# Substitutions in a nanobody against the bacterial cell filamentation protein Fic

Target, Fic: MNNSEILIYLAADGKIKIDVRLEDETVWLTQDHMAGLFGKSKKTISEHIRNIFSEREQDEQVVVRNFRTTTRHGAMPDKTQSREVQFYNLDMIISVGYRVKSHQGTQFRIWATQRLKEYIALTRTK

Starting nanobody, numbered sequentially along the chain: QVQLVESGGGSAQPGGSLRLSCAVSGSNFEIRSMGWFRQAPGKQRELVARIYASSSTANYADSVKGRFTISRDNGWNTVYLQSNSLKPEDSAVYYCNVYVYDKEYYEWYGYWGQGTQVTVSS

Structure prediction before any mutation:
């Protein structure tokens, strides 16, 4: 697709808007995107990601992509070395979402389940 | 801050071997993966091999499987690429690439080396 559509996940209060890419039947988010999505700190999201890999719940070579971004690291701007920001696909996002204990995490799981049901229905009509 | 120093490039004859090394230094980070990419003139940079700290498994480009071996020391301070049975099409600038978890900022970063030239005579 030039259907790299920006999907907007809205929490029940309508305050969260996440720019995502729907590509190869998956979406890609950064750590900062997931922190916003789940209503958790970046530290909490990072800890879940580390645990997911140490427990081998996800295969790093499958669920991670590296893209350039204009979003800078807070206290460590670009200086003498190039830096890339890692993006995580839907499988990783779901793994993180099932570990977070927040209202936003619950709403994400409900939303994701509905989107998967819709996708399955569309796949059957092809 | 992470610093990368590559070495081991140079010239080889077809069928020859070279061993590339990349030393990683710095503080307040954990290694997530280390790898080698290469770029020939007029081509896109391509993955050659990568090794992951979480699983200790390696991934190779099809063009180098069975000929190249990626490895690292026990401390993850140095990554190596043993390049055997070299062919003229292996000629390229080889770049070390390291992904780390920064413990101070809770962030994942990738770093690139300056590159080392590998030239295989035709």
């Amino acid at each position: 697709m030039n259907n790299s559509e920006i999907l907007i996940y809205l929490a029940a209060d309508g305050k969260i808007k996440i720019d995502v890419r729907l590509e190869d039947e998956t979406v890609w988010l950064t750590q900062d995107h997931m922190a916003g999505l789940f209503g958790k700190s970046k530290k909490t999201i990072s800890e879940h990601i580390r645990n997911i890999f140490s427990e081998r719940e996800q295969d790093e070579q499958v669920v991670v992509r590296n893209f350039r971004t204009t979003t800078r690291h807070g206290a460590m701007p670009d200086k003498t070395q190039s830096r890339e920001v890692q993006f995580y696909n839907l499988d990783m996002i779901i793994s993180v979402g099932y570990r977070v204990k927040s209202h936003q995490g619950t709403q994400f799981r409900i939303w994701a389940t509905q989107r998967l049901k819709e996708y399955i229905a569309l796949t059957r009509t092809k | 801050q992470v610093q990368l120093v590559e070495s081991g490039g140079g010239s080889a004859q077809p069928g020859g071997s070279l061993r590339l090394s990349c030393a990683v230094s710095g503080s307040n980070f954990e290694i997530r993966s280390m790898g080698w990419f290469r770029q020939a003139p007029g081509k896109q940079r391509e993955l050659v091999a990568r090794i992951y700290a979480s699983s200790s498994t390696a991934n190779y480009a099809d063009s180098v499987k069975g000929r190249f071996t990626i490895s690292r020391d026990n401390g993850w301070n140095t990554v190596y690429l043993q390049s055997n049975s070299l062919k003229p099409e292996d000629s390229a600038v080889y770049y070390c690439n390291v992904y780390v978890y920064d413990k101070e900022y809770y962030e994942w970063y990738g770093y690139w080396g300056q590159g080392t030239q590998v030239t295989v005579s035709s």

All structures and binding changes described here are computational predictions, not experimental observations.

## 1. Tyr99→Phe and Tyr105→Arg

Tyr99→Phe with Tyr105→Arg leaves predicted affinity about the same. Lacking the hydroxyl, Phe99 loses a hydrogen bond to target Glu84 but still rests against Asn66 and Gln86. Binder position 105 gives up target Met76 and brings a positive charge near target Arg83, with no evident net cost. The starting nanobody remains the parent sequence.

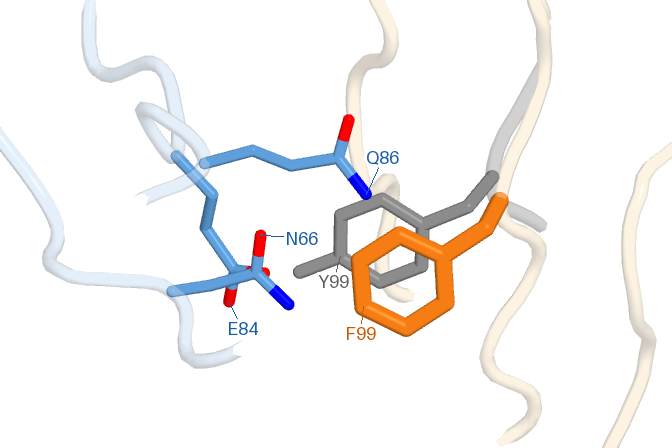
Tyr99→Phe beside target Asn66, Glu84 and Gln86, with the old side chain gray, the new one orange and target residues blue. Here and below, any dashes link polar atoms that lie close in one sampled model; the text counts only contacts that most of the models share.

## 2. Glu30→Ile and Tyr106→Phe

With Glu30→Ile and Tyr106→Phe, predicted affinity falls. In the parent, Glu30 forms a salt bridge with target Arg50, and Tyr106 lies against target Lys43. The mutant cannot be placed reliably, but isoleucine's inability to form that ion pair is a plausible cost.

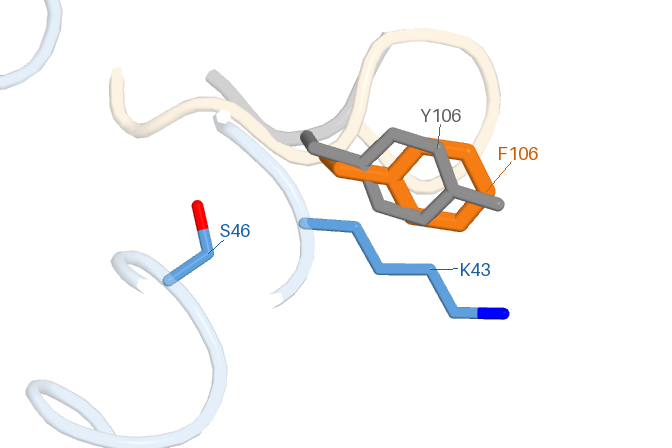
Tyr106→Phe near target Lys43 and Ser46.

## 3. Glu107→Asp and Trp108→Asn

The mutant carrying Glu107→Asp and Trp108→Asn, both in CDR3, comes out ahead in the prediction. The shorter Asp107 keeps the hydrogen bond to target Gln31 and the salt bridge to Lys42, and now nestles against both. Asn108 gives up tryptophan's contacts with target Ile49 and Arg50, but hydrogen-bonds to Tyr88 as well as Gln31. Either substitution could supply the gain, and both enter the parent sequence.

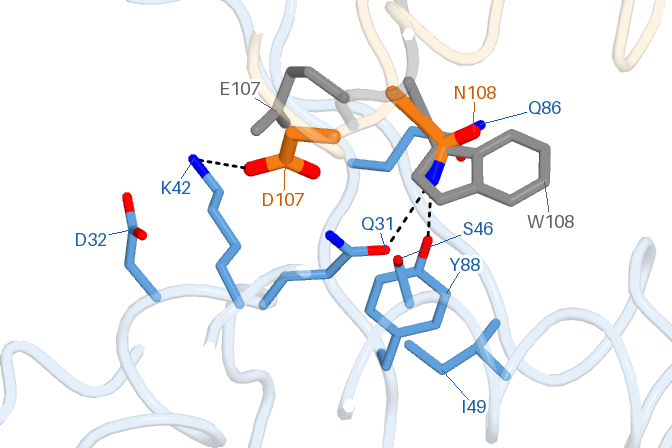
Glu107→Asp and Trp108→Asn among target Gln31, Lys42, Ile49, Gln86 and Tyr88.

## 4. Tyr52→Met, Asp107→Arg and Gly110→Thr

Together, Tyr52→Met, Asp107→Arg and Gly110→Thr are predicted to weaken binding greatly. No dependable complex emerges. Arginine replaces the acid paired with target Lys42, so repulsion is a reasonable suspect, although the mutant also loses the Tyr52 ring that lay against target Glu60 and Gln61.

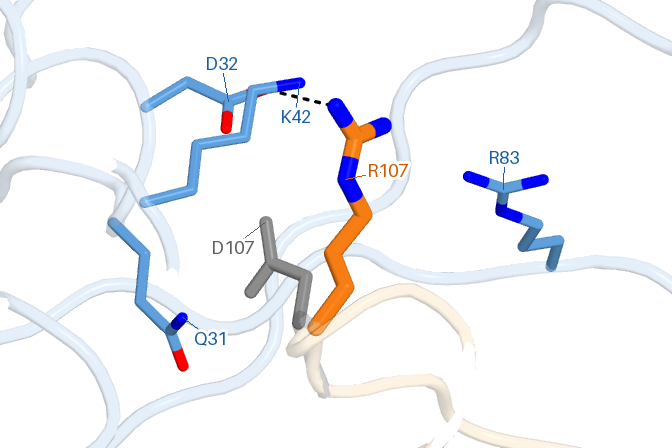
Asp107→Arg with target Gln31, Asp32, Lys42 and Arg83.

## 5. Asp107→Tyr and Tyr109→Glu

Predicted affinity is far lower with Asp107→Tyr and Tyr109→Glu. The first removes the charge partner of target Lys42, and the second removes a ring resting on target Arg83. Glutamate might in principle pair with that arginine, but the modelled geometry is too uncertain to tell.

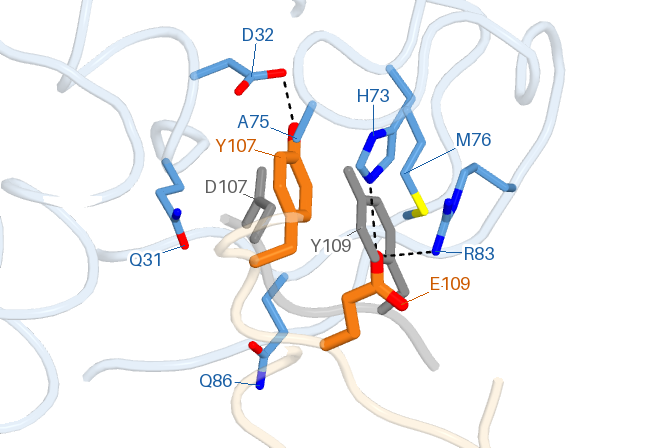
Asp107→Tyr and Tyr109→Glu near target Gln31, Asp32, Arg83 and Gln86.

## 6. Asn97→Phe and Tyr101→Phe

Asn97→Phe with Tyr101→Phe comes out far behind in the prediction. The parent's Tyr101 hydrogen-bonds to target Ser46, while its Asn97 only grazes target Glu84. Losing the hydroxyl or crowding the base of CDR3 could be responsible, and there is no trustworthy structure to decide between them.

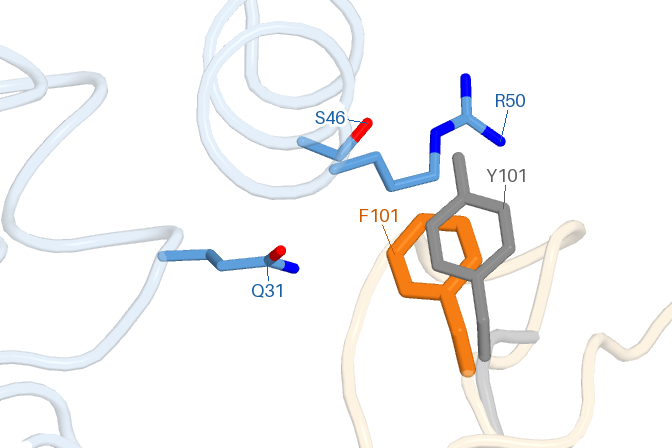
Tyr101→Phe beside target Gln31, Ser46 and Arg50.

## 7. Asn59→Met, Tyr105→Ser and Gly110→Tyr

After Asn59→Met, Tyr105→Ser and Gly110→Tyr, predicted affinity falls steeply. All three original residues make only glancing contact, and the mutant's placement is unresolved, so contacts do not explain the result. Replacing a flexible glycine may disturb the shape of CDR3.

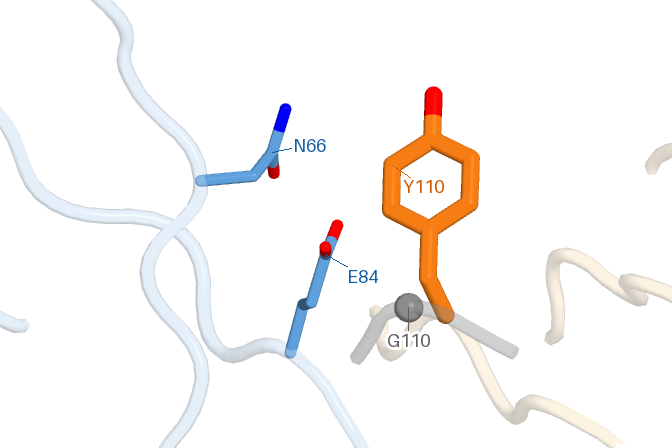
Gly110→Tyr near target Asn66 and Glu84.

## 8. Tyr109→Trp and Tyr111→Lys

Tyr109→Trp and Tyr111→Lys are predicted to weaken binding. Despite its larger ring, Trp109 merely brushes target Arg83, where tyrosine sat closely, and Lys111 finds no lasting partner. Binder Asp107 also loses its hydrogen bond to target Gln31. A new one from binder Thr57 to target Gln61 apparently does not compensate.

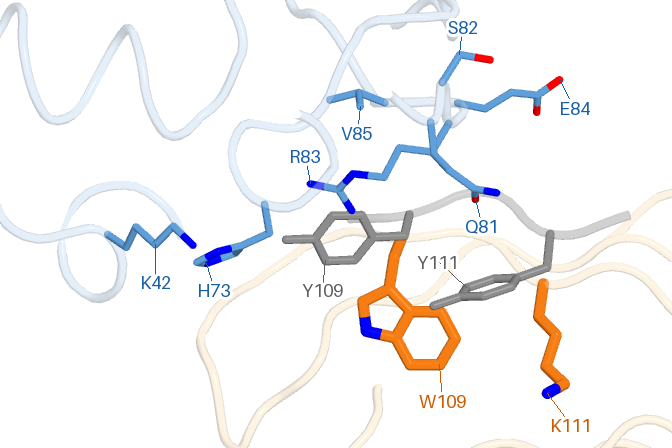
Tyr109→Trp and Tyr111→Lys alongside target Ser82, Arg83 and Glu84.

## 9. Arg32→Leu and Asn108→Phe

With Arg32→Leu in CDR1 and Asn108→Phe in CDR3, predicted affinity rises. Phe108 exchanges asparagine's hydrogen bonds for a broad seat on target Gln31, Ser46, Ile49, Arg50 and Phe53, a partly nonpolar patch that seems suited to a phenyl ring.

Leu32 cannot keep the salt bridge to target Glu60, but the nanobody shifts and its own Arg50 takes over that pairing. Binder Tyr52 moves onto target Arg56. The gain belongs to the two substitutions jointly, and both join the parent sequence.

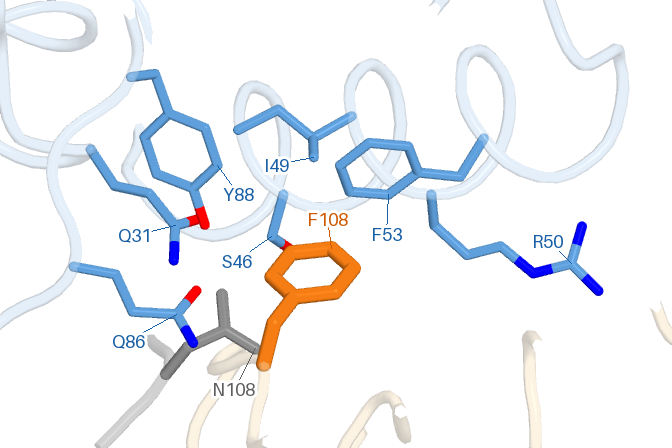
Asn108→Phe among target Gln31, Ser46, Ile49, Arg50 and Phe53.

## 10. Glu30→Asp and Tyr101→His

The mutant with Glu30→Asp and Tyr101→His comes out behind in the prediction. Asp30 still pairs with target Arg50, and His101 retains tyrosine's contacts with target Ser46 and Arg50, including the hydrogen bond. These unchanged partners leave the decline unexplained.

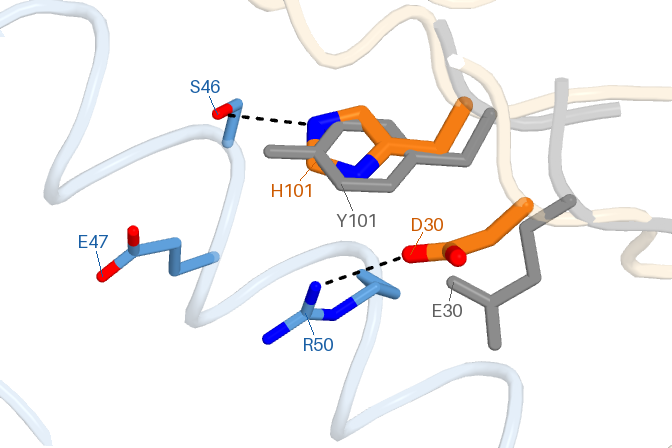
Glu30→Asp and Tyr101→His with target Ser46, Glu47 and Arg50.

## 11. Ser33→Tyr and Tyr106→His

Predicted affinity is lower with Ser33→Tyr and Tyr106→His. Tyr33 gains a hydrogen bond to target Glu60, and His106 still meets target Lys43. However, target Gln31 loses both its hydrogen bond with binder position 106 and its contact with binder Phe108, which may outweigh the addition.

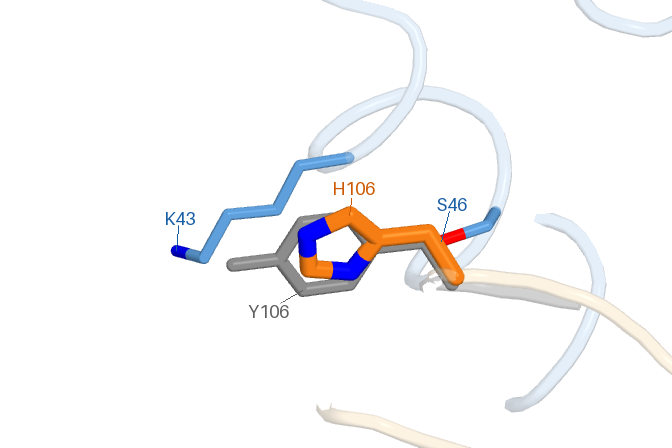
Tyr106→His near target Lys43 and Ser46, with the old binder superimposed on the new pose.

## 12. Arg50→Thr, Tyr52→Phe and Tyr106→Arg

The binder substitutions Arg50→Thr, Tyr52→Phe and Tyr106→Arg are predicted to weaken binding severely. Threonine cannot maintain the salt bridge to target Glu60, and Arg106 would put a positive charge beside target Lys43. Both explanations are inferred from the parent, since the mutant has no well-defined binding mode.

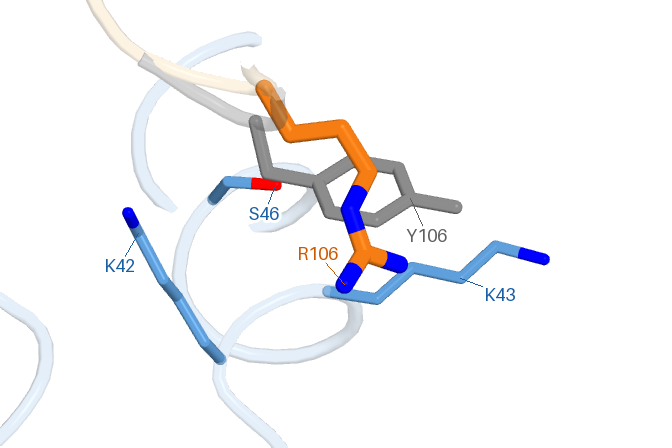
Tyr106→Arg near target Lys42, Lys43 and Ser46, with the mutant superimposed on the parent's pose.

## 13. Tyr52→Trp, Asn97→Asp and Phe108→Trp

Combining Tyr52→Trp, Asn97→Asp and Phe108→Trp makes predicted affinity fall sharply. The complex is uncertain, but larger rings may fit poorly against target Arg56 and the Ile49–Phe53 patch. The starting nanobody accommodates Trp108, so any such misfit would depend on the surrounding sequence.

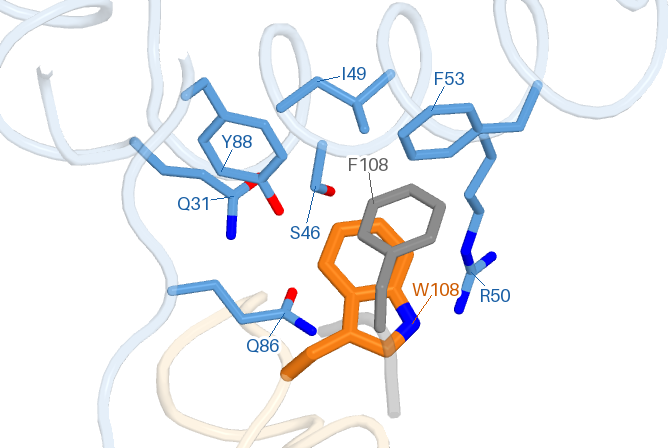
Phe108→Trp among target Ser46, Ile49, Arg50 and Phe53.

## 14. Tyr106→Asp and Phe108→Asp

Tyr106→Asp with Phe108→Asp comes out far behind in the prediction. Two rings that lay against the target are gone, and no convincing arrangement replaces the parent's. An acid might complement target Lys43, but burying one beside target Ile49 and Phe53 would probably be costly.

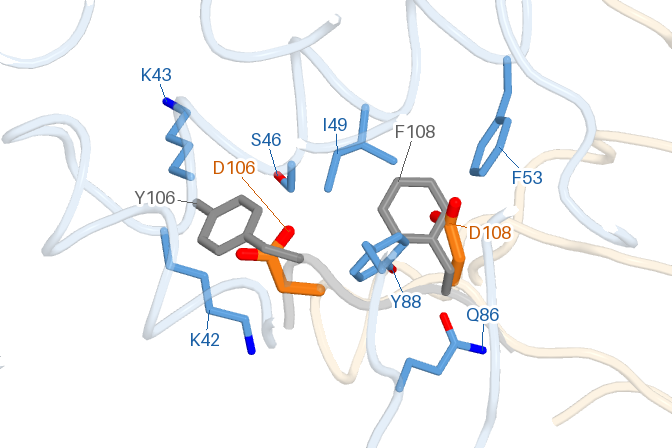
Tyr106→Asp and Phe108→Asp near target Lys43, Ile49 and Phe53, with the mutant superimposed on the parent's pose.

## 15. Ser56→Gly, Tyr99→Phe and Glu104→Thr

Predicted affinity is higher with Ser56→Gly, Tyr99→Phe and Glu104→Thr. Phe99 stays against target Phe53 and Glu60 while losing a hydrogen bond to Gln86. Binder positions 56 and 104 have no persistent target contact before or after.

Elsewhere, binder Tyr105 settles onto target Arg83, and binder Asp107 trades its salt bridge with target Lys42 for contact with Gln86 and a hydrogen bond to Tyr88. The benefit may therefore be indirect, and no single substitution can be credited. All three pass into the parent sequence.

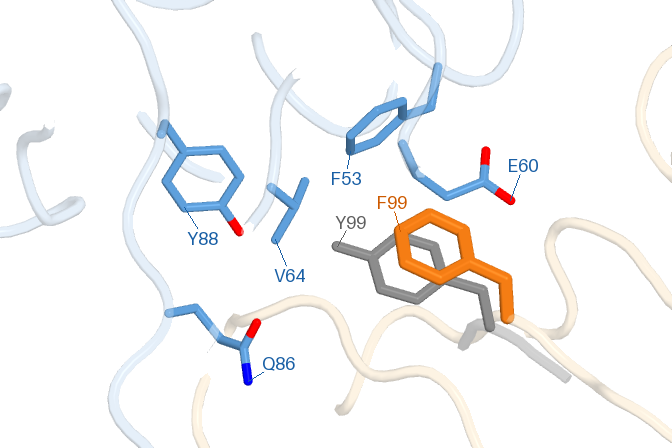
Tyr99→Phe beside target Phe53, Glu60, Val64 and Gln86.

## 16. Tyr105→Thr and Phe108→Asn

Tyr105→Thr and Phe108→Asn are predicted to weaken binding greatly. Thr105 loses contact with target Arg83, while Asn108 leaves the Ile49–Phe53 patch to hydrogen-bond with target Gln86 and Tyr88. The nanobody shifts, breaking its salt bridge to target Glu60. Asn108 was part of the gain in mutant 3, but there it replaced tryptophan and Arg32 was still present, so context probably matters.

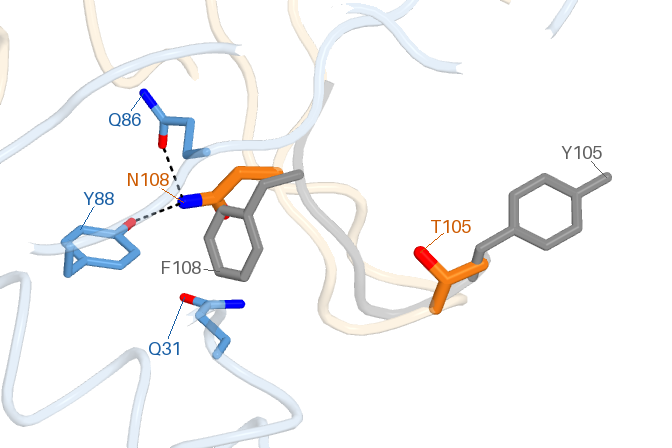
Tyr105→Thr and Phe108→Asn near target Gln31, Gln86 and Tyr88, with the old binder superimposed on the new pose.

## 17. Tyr52→Arg, Tyr105→Asp and Phe108→Ser

With Tyr52→Arg, Tyr105→Asp and Phe108→Ser, predicted affinity is much lower. Arg52 loses target Arg56, Asp105 only skims target Lys42, and Ser108 touches target Gln86 instead of the nonpolar patch. The nanobody repositions and loses its salt bridges to target Arg50 and Glu60, suggesting that the removed rings collectively help hold its orientation.

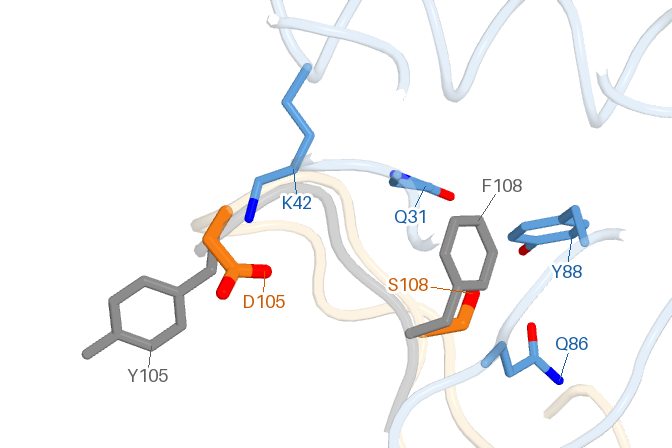
Tyr105→Asp and Phe108→Ser near target Gln31, Lys42, Gln86 and Tyr88, with the old binder superimposed on the new pose.

## What Fic wants from a binder

Mutant 15 is the best design overall. Its predicted affinity is far higher than the starting nanobody's, and its interface is modelled with moderate confidence.

Final sequence: QVQLVESGGGSAQPGGSLRLSCAVSGSNFEILSMGWFRQAPGKQRELVARIYASSGTANYADSVKGRFTISRDNGWNTVYLQSNSLKPEDSAVYYCNVFVYDKTYYDFYGYWGQGTQVTVSS

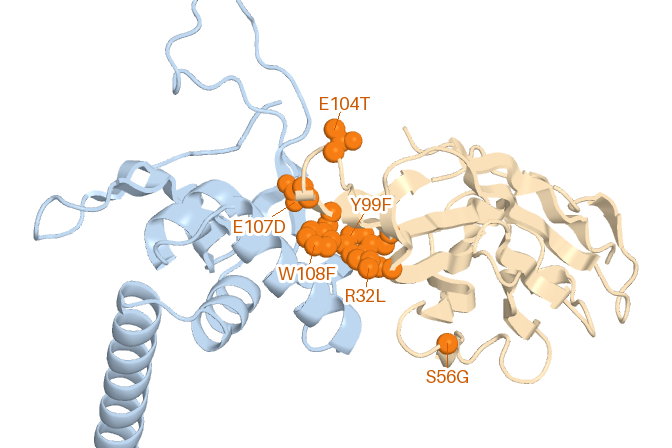
The final complex, with the target pale blue, the binder pale orange and side chains that differ from the start as orange spheres.

The predictions favor a phenyl ring at binder position 108, seated on the target helix at Ser46, Ile49, Arg50 and Phe53, with nonpolar binder residues Leu32 and Phe99 also covering Phe53. Around this core they favor complementary polar groups: Glu30 for target Arg50, the binder's Arg50 for target Glu60, and the short acid Asp107 for target Gln31 and Tyr88.

Binder tyrosines complete the interface, with positions 52, 101 and 106 meeting target Arg56, Ser46 and Gln31 respectively (the last through a backbone hydrogen bond), and 105 and 109 meeting target Arg83.

Because every mutant combines substitutions, preferences at single positions remain inferences. Within that limit, the predictions disfavor replacing those tyrosines, removing the charged partners of target Arg50 and Glu60, putting a basic or bulky residue at 107, or enlarging Gly110. Once Leu32 is present, they also disfavor exchanging Phe108 for tryptophan or for a small polar or acidic side chain.